The target is a YcfA family protein from Methylobacterium.

Target sequence: MAPKQRSRKTRDVLSMLAKDGWFVARKGPGDHVQYKHPTKPGKVTVDGGASEIPTGTLHNIYRQAGWEW

Starting antibody Fv, numbered sequentially along its heavy (H:) and light (L:) chains: VH: EVQLQQSGADLVKPGASVKLSCTASGFTITEDIIHWVKQRPEQGLEWIGRIDPEEDYIKYDPKFQGKATITTDTSSNTAYLQLSSLTSEDTAVYYCASFSANASRLKTYWGQGTSVTVSS VL: DIQMTQSPASLSASVGETVTITCRASGNIFYALAWYQQKQGKSPQLLVYSASFLADGVPSRFSGSGSGTQYSLKINSLQPEDFGSYYCQHMYGKVETFGGGTKLEIK

Folding the sequences together gives this model.
Amino acid sequence: MAPKQRSRKTRDVLSMLAKDGWFVARKGPGDHVQYKHPTKPGKVTVDGGASEIPTGTLHNIYRQAGWEW
Amino acid sequence: EVQLQQSGADLVKPGASVKLSCTASGFTITEDIIHWVKQRPEQGLEWIGRIDPEEDYIKYDPKFQGKATITTDTSSNTAYLQLSSLTSEDTAVYYCASFSANASRLKTYWGQGTSVTVSS
Amino acid sequence: DIQMTQSPASLSASVGETVTITCRASGNIFYALAWYQQKQGKSPQLLVYSASFLADGVPSRFSGSGSGTQYSLKINSLQPEDFGSYYCQHMYGKVETFGGGTKLEIK
């Protein structure tokens, strides 16, 4: 199976977080949403109001989630 | 042990206001989001709103805008729900809940509920 | 704001049966859905978070599934302690509404 290019679409990232067991922990002012995981350390923050995520921000999300870049 | 302890039952008259309390023990309320939920007799659950006490950020279901006011007092580790201009439609049990993402808590914590009865 | 439609509103079943409760959202909620159990006179308790993950201490006979706008809770091999009311709740967006509930009664 050929490697897939990383999606920058916010909805794809939200689906990946949910499938990896991350759950919504906090919703602050604006559209930022904080996710936590029951067994993984740290947190992941996503701008839920943007349809796409800039590549640098996406890289940080992968790092925070413990996903291979 | 994590607990949310709610204030006792209230019998109130139409047109009055009531302020319900929800005191956390076992955690500091700024660690979590506090939600308020209404349940009328023999009815389902209705989400009223939430407060992020750390950011002092509140969101309500539009159905409760103007009816409900959510506040916190971090020094007493307590969240409050004030209901104004009470009518018979406000007769219900009101729950507070912590929908925690803390790694050590894999479940929501609910208060025991406060019964509010509005009668003339 | 996203509305949740839960079905059925009531359900009768016998111990040992398998039942399914469904929730439909008016828009995509991206797995941001929880299931709760409420026994008579008690506070609700979390069963499932993020559509399919069991909360701590929940028996494996419970399972959640779904995607997009349609989600289900399945209870295999019903036990006497499983009878009560069940609610879904979405946590996508600003307003986090509950479904209408399902009362599960012993047949």
């Amino acid at each position: 199976m050929a490697p897939k290019q990383r999606s920058r679409k916010t909805r794809d990232v939200l689906s990946m977080l949910a499938k990896d067991g991350w759950f919504v922990a906090r919703k602050g002012p604006g559209d930022h949403v904080q996710y936590k995981h029951p067994t993984k350390p740290g947190k992941v923050t996503v701008d839920g109001g943007a349809s796409e995520i800039p590549t640098g921000t996406l890289h940080n999300i992968y790092r925070q989630a413990g996903w291979e870049w | 042990e994590v607990q949310l302890q709610q204030s006792g039952a209230d019998l109130v008259k139409p047109g009055a206001s009531v302020k319900l309390s929800c005191t956390a023990s076992g955690f500091t309320i700024t660690e979590d989001i506090i939600h308020w939920v209404k349940q009328r007799p023999e009815q389902g659950l209705e989400w009223i709103g939430r407060i992020d006490p750390e950011e002092d950020y509140i969101k309500y279901d539009p159905k409760f805008q103007g009816k409900a006011t959510i506040t916190t007092d971090t020094s007493s580790n307590t969240a409050y729900l004030q209901l104004s201009s009470l009518t018979s439609e406000d007769t219900a049990v009101y729950y507070c809940a912590s929908f925690s993402a803390n790694a050590s808590r894999l479940k929501t914590y609910w208060g025991q509920g406060t019964s509010v009865t509005v009668s003339s | 704001d996203i509305q949740m439609t839960q079905s059925p509103a009531s359900l009768s079943a016998s111990v040992g049966e398998t039942v399914t409760i469904t929730c439909r959202a008016s828009g995509n909620i991206f797995y941001a859905l929880a299931w709760y159990q409420q026994k008579q006179g008690k506070s609700p308790q979390l069963l499932v978070y993020s559509a399919s993950f069991l909360a701590d201490g929940v028996p494996s006979r419970f399972s959640g599934s779904g995607s997009g706008t349609q989600y289900s809770l399945k209870i295999n091999s019903l036990q006497p302690e499983d009878f009560g009311s069940y609610y879904c709740q979405h946590m996508y967006g600003k307003v986090e509404t509950f479904g209408g509930g399902t009362k599960l009664e012993i047949k």

All structures and binding outcomes here are computed predictions, not measurements.

The first trial is L:Ser50Asp, in CDR-L2, where the serine hydrogen-bonds to the backbone of the target's Trp22 (target residues carry no prefix). With this edit the binder is predicted to suffer a large loss of binding. No reliable pose emerges, perhaps because a carboxylate is costly to bury against backbone and nonpolar surface.

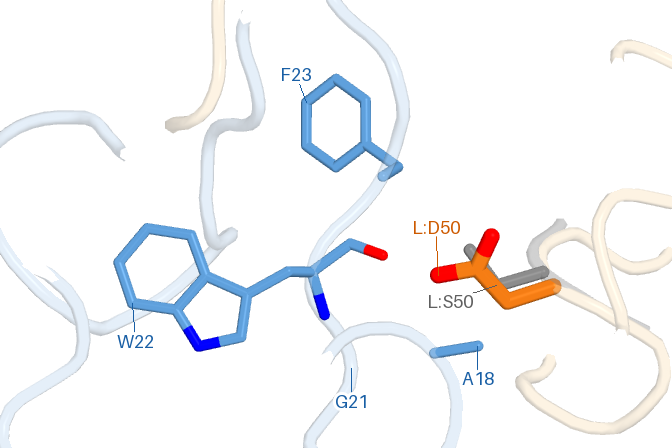
L:Ser50Asp beside Ala18, Gly21, Trp22 and Phe23, with the old side chain gray, the new one orange and target residues blue. The close-ups each come from a single predicted structure, whose polar contacts are dashed; the description keeps to bonds found in a majority of the models.

Next comes H:Glu31Arg + H:Arg50Gln + H:Tyr57Pro. H:Glu31 hydrogen-bonds through its backbone to Arg26, H:Arg50 lies against Lys27 despite their like charges, and H:Tyr57 covers Lys27, Gly28 and Pro29. The change is predicted to hurt binding badly. Again the complex cannot be placed with confidence. Extra positive charge near Arg26 and a proline in CDR-H2 are both plausible culprits.

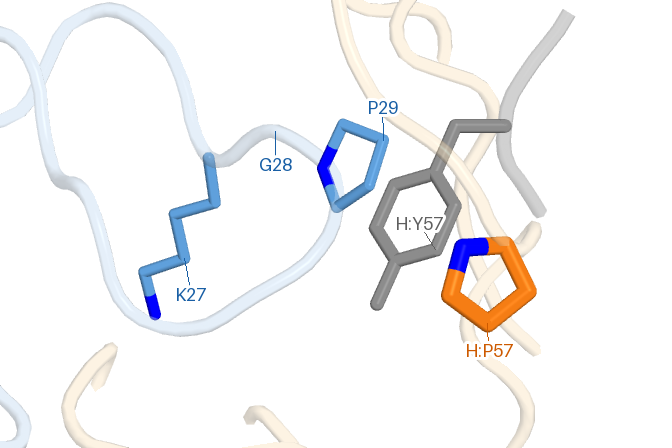
H:Tyr57Pro, overlaid on the earlier pose, with Lys27, Gly28 and Pro29.

In H:Ile33Thr + L:Glu96Asp, the isoleucine being replaced rests on Arg26 and the glutamate forms a salt bridge with Lys27. The variant seems, in the model, to bind more strongly than the starting design, and it becomes the current lead. L:Asp96 keeps the bridge, while H:Thr33 only grazes Arg26. H:Ser104 replaces H:Leu106 against Pro38, and the L:Ser50 hydrogen bond disappears, so that bond looks dispensable. Smaller polar side chains may suit this charged patch, though neither edit can be credited alone.

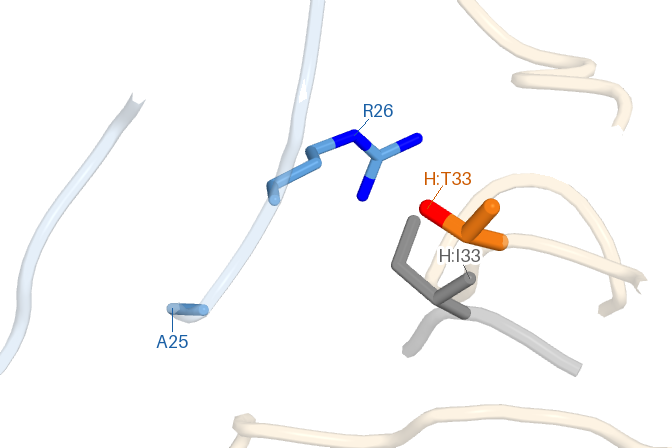
H:Ile33Thr beside Ala25 and Arg26.

The following trial is H:Asp52Ala + H:Asn102Ile + L:Phe53Ile. H:Asp52 is salt-bridged to Arg26, H:Asn102 brushes Lys36, and L:Phe53 sits on Gly21. This variant is predicted to bind more tightly than the current lead, and all three edits carry forward. H:Ala52 and H:Ile102 make little contact, but L:Ile53 finds Phe23, a natural hydrophobic partner. Arg26 trades its bridges to H:Asp52 and H:Glu54 for one to H:Glu55 and a backbone hydrogen bond from H:Asp32. That rearrangement or the new packing could account for the gain.

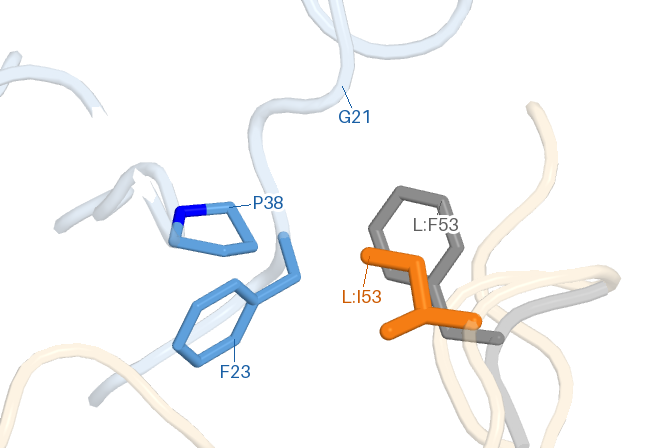
L:Phe53Ile with Gly21, Phe23 and Pro38.

Then comes H:Ala52Trp + H:Arg105Trp + L:Tyr49Met. The alanine lies just within reach of Arg26 and Lys27, the CDR-H3 arginine leans on Pro38, and the framework tyrosine meets Phe23. Predicted association is strongly disfavored relative to the current lead. H:Trp52 spreads over Arg26, Lys27 and Gly28, L:Met49 stays on Phe23, and H:Trp105 finds no stable partner. Arg26 loses H:Asp32 and H:Glu55 and returns to H:Glu54, so the bulk at H:52 may disturb its polar network.

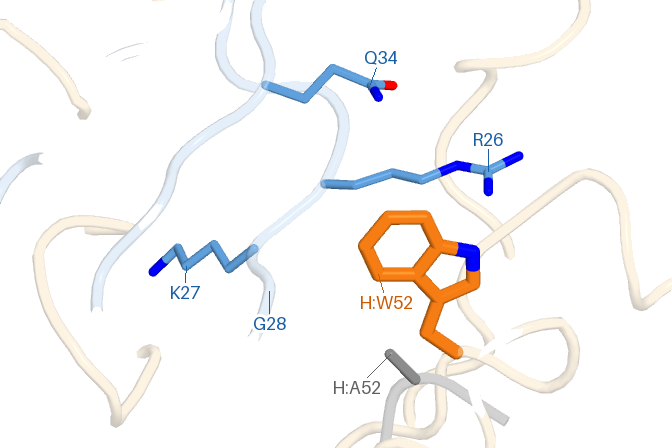
H:Ala52Trp against Arg26, Lys27, Gly28 and Gln34.

H:Tyr57Glu + L:Tyr31Phe alters two tyrosines, the first lying along Lys27 to Pro29 and the second on Ala18 and Lys19 of the target's helix. Were the binder to take on this pair, the expected result would be a loss of binding. L:Phe31 preserves both helix contacts, whereas H:Glu57 keeps Gly28 and Pro29 but lets go of Lys27. That points tentatively to the heavy-chain edit, even though an acid might seem a good match for lysine.

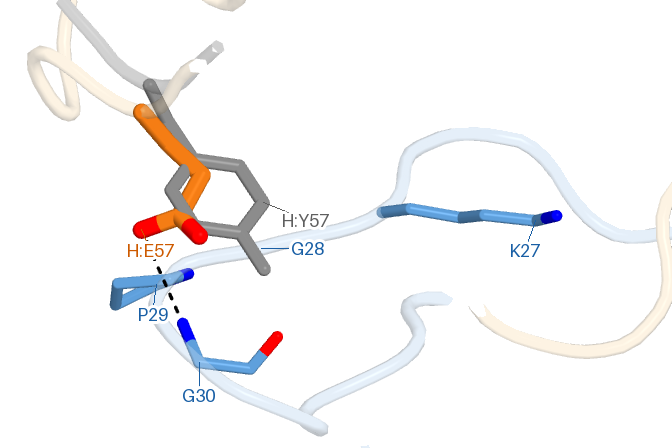
H:Tyr57Glu with Lys27, Gly28, Pro29 and Gly30.

The next trial is H:Tyr57Phe + H:Ser104Thr + L:Ile53Tyr. Besides the same tyrosine, it changes a serine that skims Phe23 and Lys36 to Pro38, and the isoleucine on Phe23. The computed effect is to hurt binding severely. Yet H:Thr104 and L:Tyr53 gain hydrogen bonds to the backbones of Pro38 and Gly21, respectively. H:Phe57 exchanges Lys27 for Gly30, and L:Tyr31 loses Lys19. Those losses may outweigh the new bonds, but the contacts do not settle it.

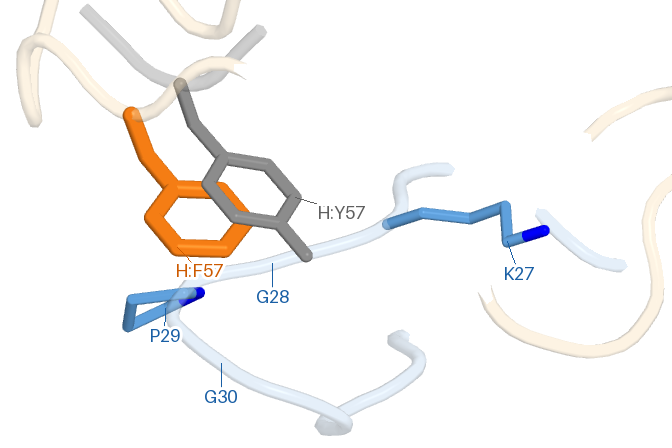
H:Tyr57Phe with Lys27, Gly28, Pro29 and Gly30.

L:Met91Leu changes a CDR-L3 residue whose backbone hydrogen-bonds to Lys27. The modelled variant appears to bind about as strongly as the current lead, which stays unchanged. Leucine keeps the bond, as one would expect of a main-chain interaction. A salt bridge from L:Lys94 to Asp31 lapses at no evident cost.

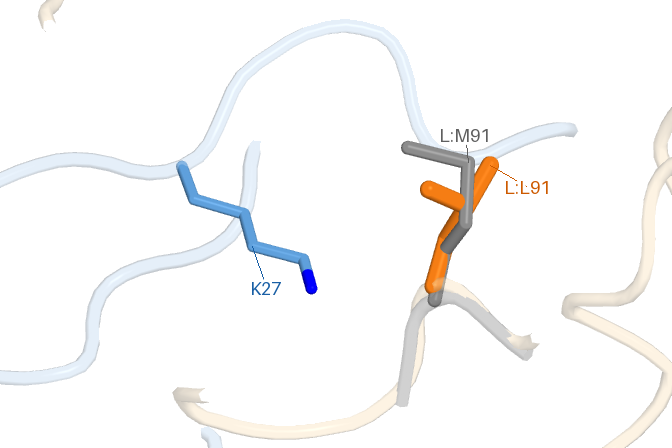
L:Met91Leu beside Lys27.

In H:Asp32Gln + H:Arg50Gln + H:Arg105Val, the original residues supply a backbone hydrogen bond to Arg26, packing on Lys27 and packing on Pro38. This variant is predicted to bind far less tightly than the current lead. H:Gln32 has no lasting contact, H:Gln50 hardly reaches Lys27, and H:Val105 only grazes Phe23. L:Ile53 also leaves Phe23. Any relief of charge repulsion at H:50 apparently fails to repay so much lost contact.

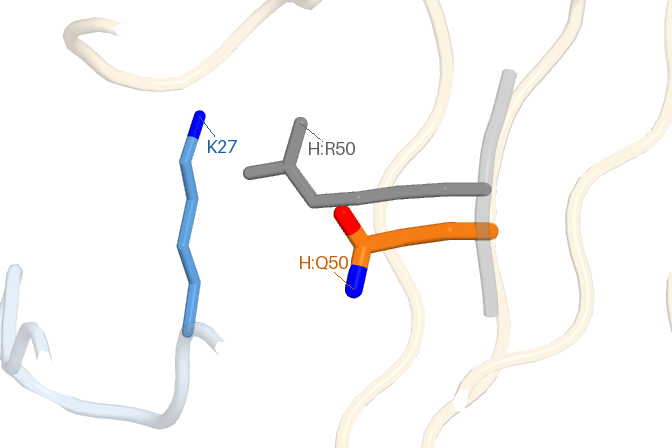
H:Arg50Gln beside Lys27.

H:Ala101Phe enlarges a CDR-H3 residue that nestles against Phe23 and Ala25 and hydrogen-bonds through its backbone to Lys36. For this binder, computed association is heavily disfavored relative to the current lead. The ring still touches Phe23 and Ala25, but the Lys36 bond is gone, as is the contact of L:Tyr31 with Lys19. Probably a small side chain is what lets the main chain approach the target's strands.

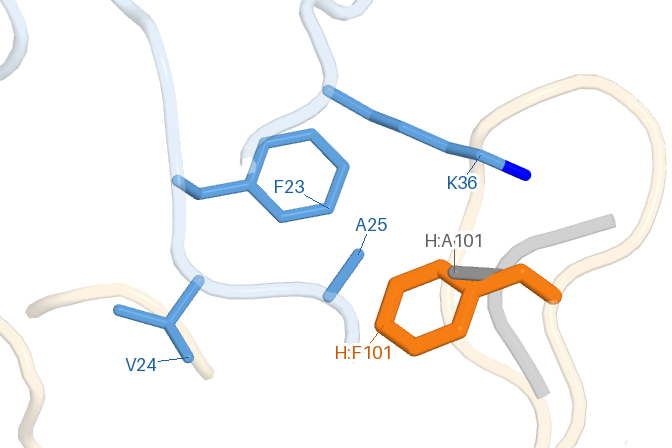
H:Ala101Phe among Phe23, Val24, Ala25 and Lys36.

H:Thr30Leu + H:Tyr57Ile + H:Ser104Ala replaces the tyrosine on Lys27 to Pro29 and two peripheral residues, a threonine near Arg26 and the serine near Pro38. Adopting these would bring a large predicted loss of binding. H:Leu30 and H:Ala104 remain marginal, while H:Ile57 misses Lys27, just as glutamate and phenylalanine did. The repetition implicates H:57, although it is never edited alone.

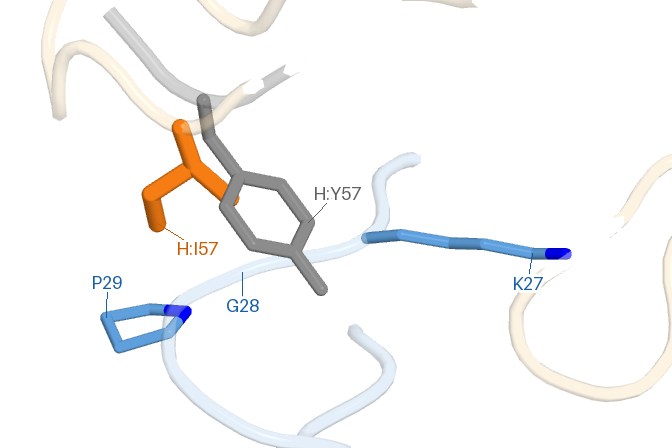
H:Tyr57Ile with Lys27, Gly28 and Pro29.

H:Asp32Ser changes only the CDR-H1 aspartate whose backbone bonds to Arg26. The change is expected to hurt binding greatly. Serine, like glutamine earlier, holds no steady contact. H:Glu31 loses its own bond to Arg26, and H:Ala101 loses Ala25 and Lys36. The aspartate side chain probably helps position these loops, so even a backbone contact can depend on residue identity.

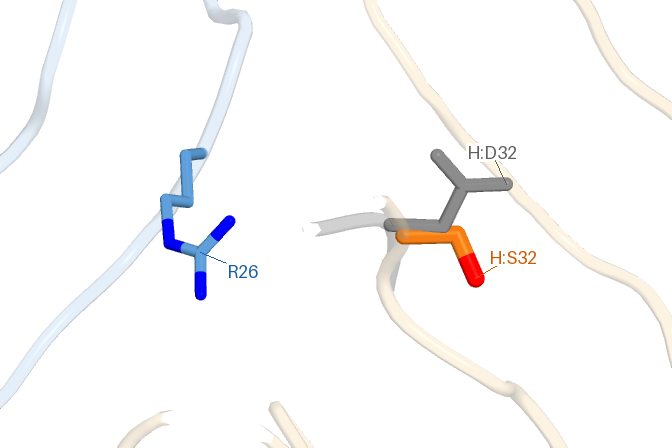
H:Asp32Ser beside Arg26.

L:Tyr31His returns to the CDR-L1 tyrosine resting on Ala18 and Lys19. The prediction is that this variant binds more strongly than the current lead, which it replaces. Histidine gives up Lys19 but stays on Ala18 and hydrogen-bonds to its backbone. L:Phe30 gains Ser15, L:Ile53 gains Pro38, and L:Tyr92 gains Leu14, though that contact also appeared in unsuccessful trials. A compact ring able to donate a hydrogen bond likely seats better against the helix.

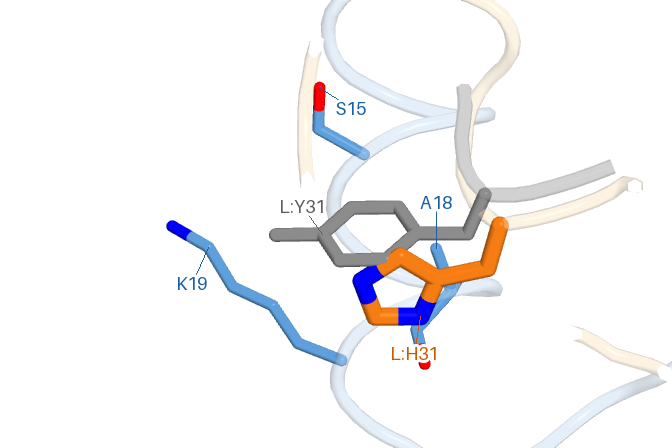
L:Tyr31His with Ser15, Ala18 and Lys19.

The trial H:Thr33Tyr + L:Phe30Leu + L:Ser50Val changes the threonine at the edge of Arg26, the phenylalanine spanning Arg11, Leu14 and Ser15, and the serine now against Phe23. Its modelled binding is far weaker than that of the current lead. With no dependable pose, the cause is uncertain. Crowding at H:33 or L:50 and reduced coverage of the helix are all possible.

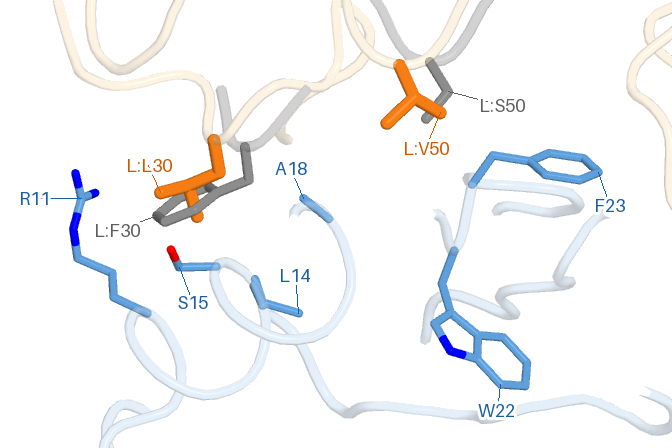
L:Phe30Leu and L:Ser50Val with Arg11, Leu14, Ser15, Ala18, Trp22 and Phe23.

L:Lys94Arg swaps a CDR-L3 lysine that by now only brushes the target's Asp31. Predicted association is on par with the current lead, and the edit is not kept. Arginine makes equally little contact, suggesting that this position contributes little.

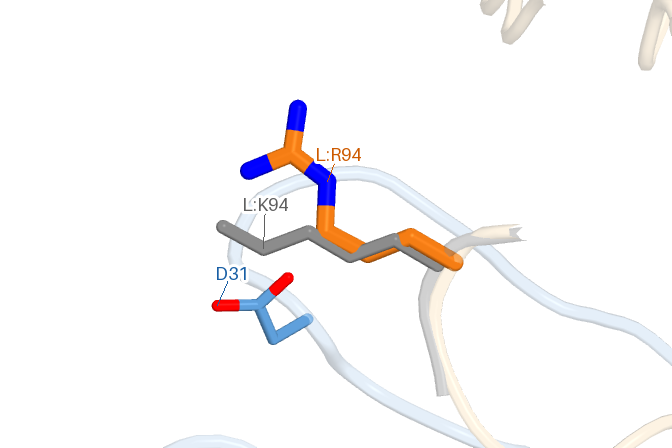
L:Lys94Arg beside Asp31.

The best design overall carries H:Ile33Thr + H:Asp52Ala + H:Asn102Ile + L:Tyr31His + L:Phe53Ile + L:Glu96Asp. It has a confidently modelled interface and is predicted to bind far better than the start.

Final sequence: VH: EVQLQQSGADLVKPGASVKLSCTASGFTITEDTIHWVKQRPEQGLEWIGRIAPEEDYIKYDPKFQGKATITTDTSSNTAYLQLSSLTSEDTAVYYCASFSAIASRLKTYWGQGTSVTVSS VL: DIQMTQSPASLSASVGETVTITCRASGNIFHALAWYQQKQGKSPQLLVYSASILADGVPSRFSGSGSGTQYSLKINSLQPEDFGSYYCQHMYGKVDTFGGGTKLEIK

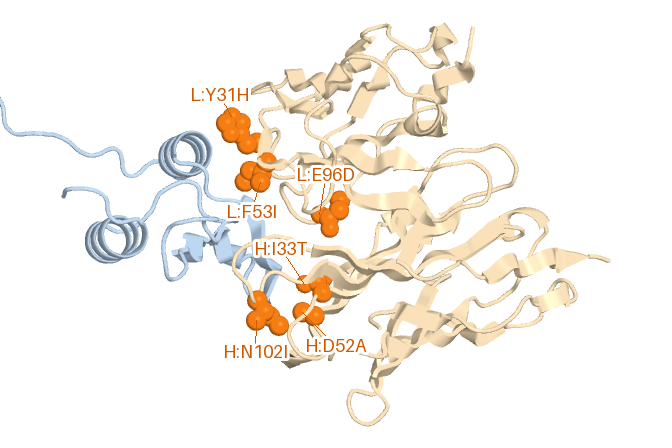
The final complex, with the target pale blue, the binder pale orange and side chains that differ from the start as orange spheres.

The predictions favor a binder that surrounds Arg26 and Lys27 with acids and backbone hydrogen bonds. Arg26 is held by the main chain of H:Glu31 and H:Asp32 and the carboxylate of H:Glu55. Lys27 is held by L:Asp96 and the main chain of L:91 and L:Gly93, with H:Arg50 and H:Tyr57 packed alongside. Phe23 suits close packing from H:Ala101, H:Leu106, L:Tyr49, L:Ser50 and L:Ile53, while the helix suits rings, with L:Phe30 and L:Tyr92 on Leu14 and L:His31 bonded to Ala18.

The clearest things to avoid, from single edits, are aspartate at L:50, a bulky ring at H:101 and giving up the aspartate at H:32. Combined edits argue more tentatively for keeping H:33 and H:52 small and retaining H:Arg50 and H:Tyr57. Conservative swaps at L:91 and L:94 look neutral. Added bulk and extra contacts are not favored in themselves, particularly when the existing bonds to Arg26 or Lys36 are lost in exchange.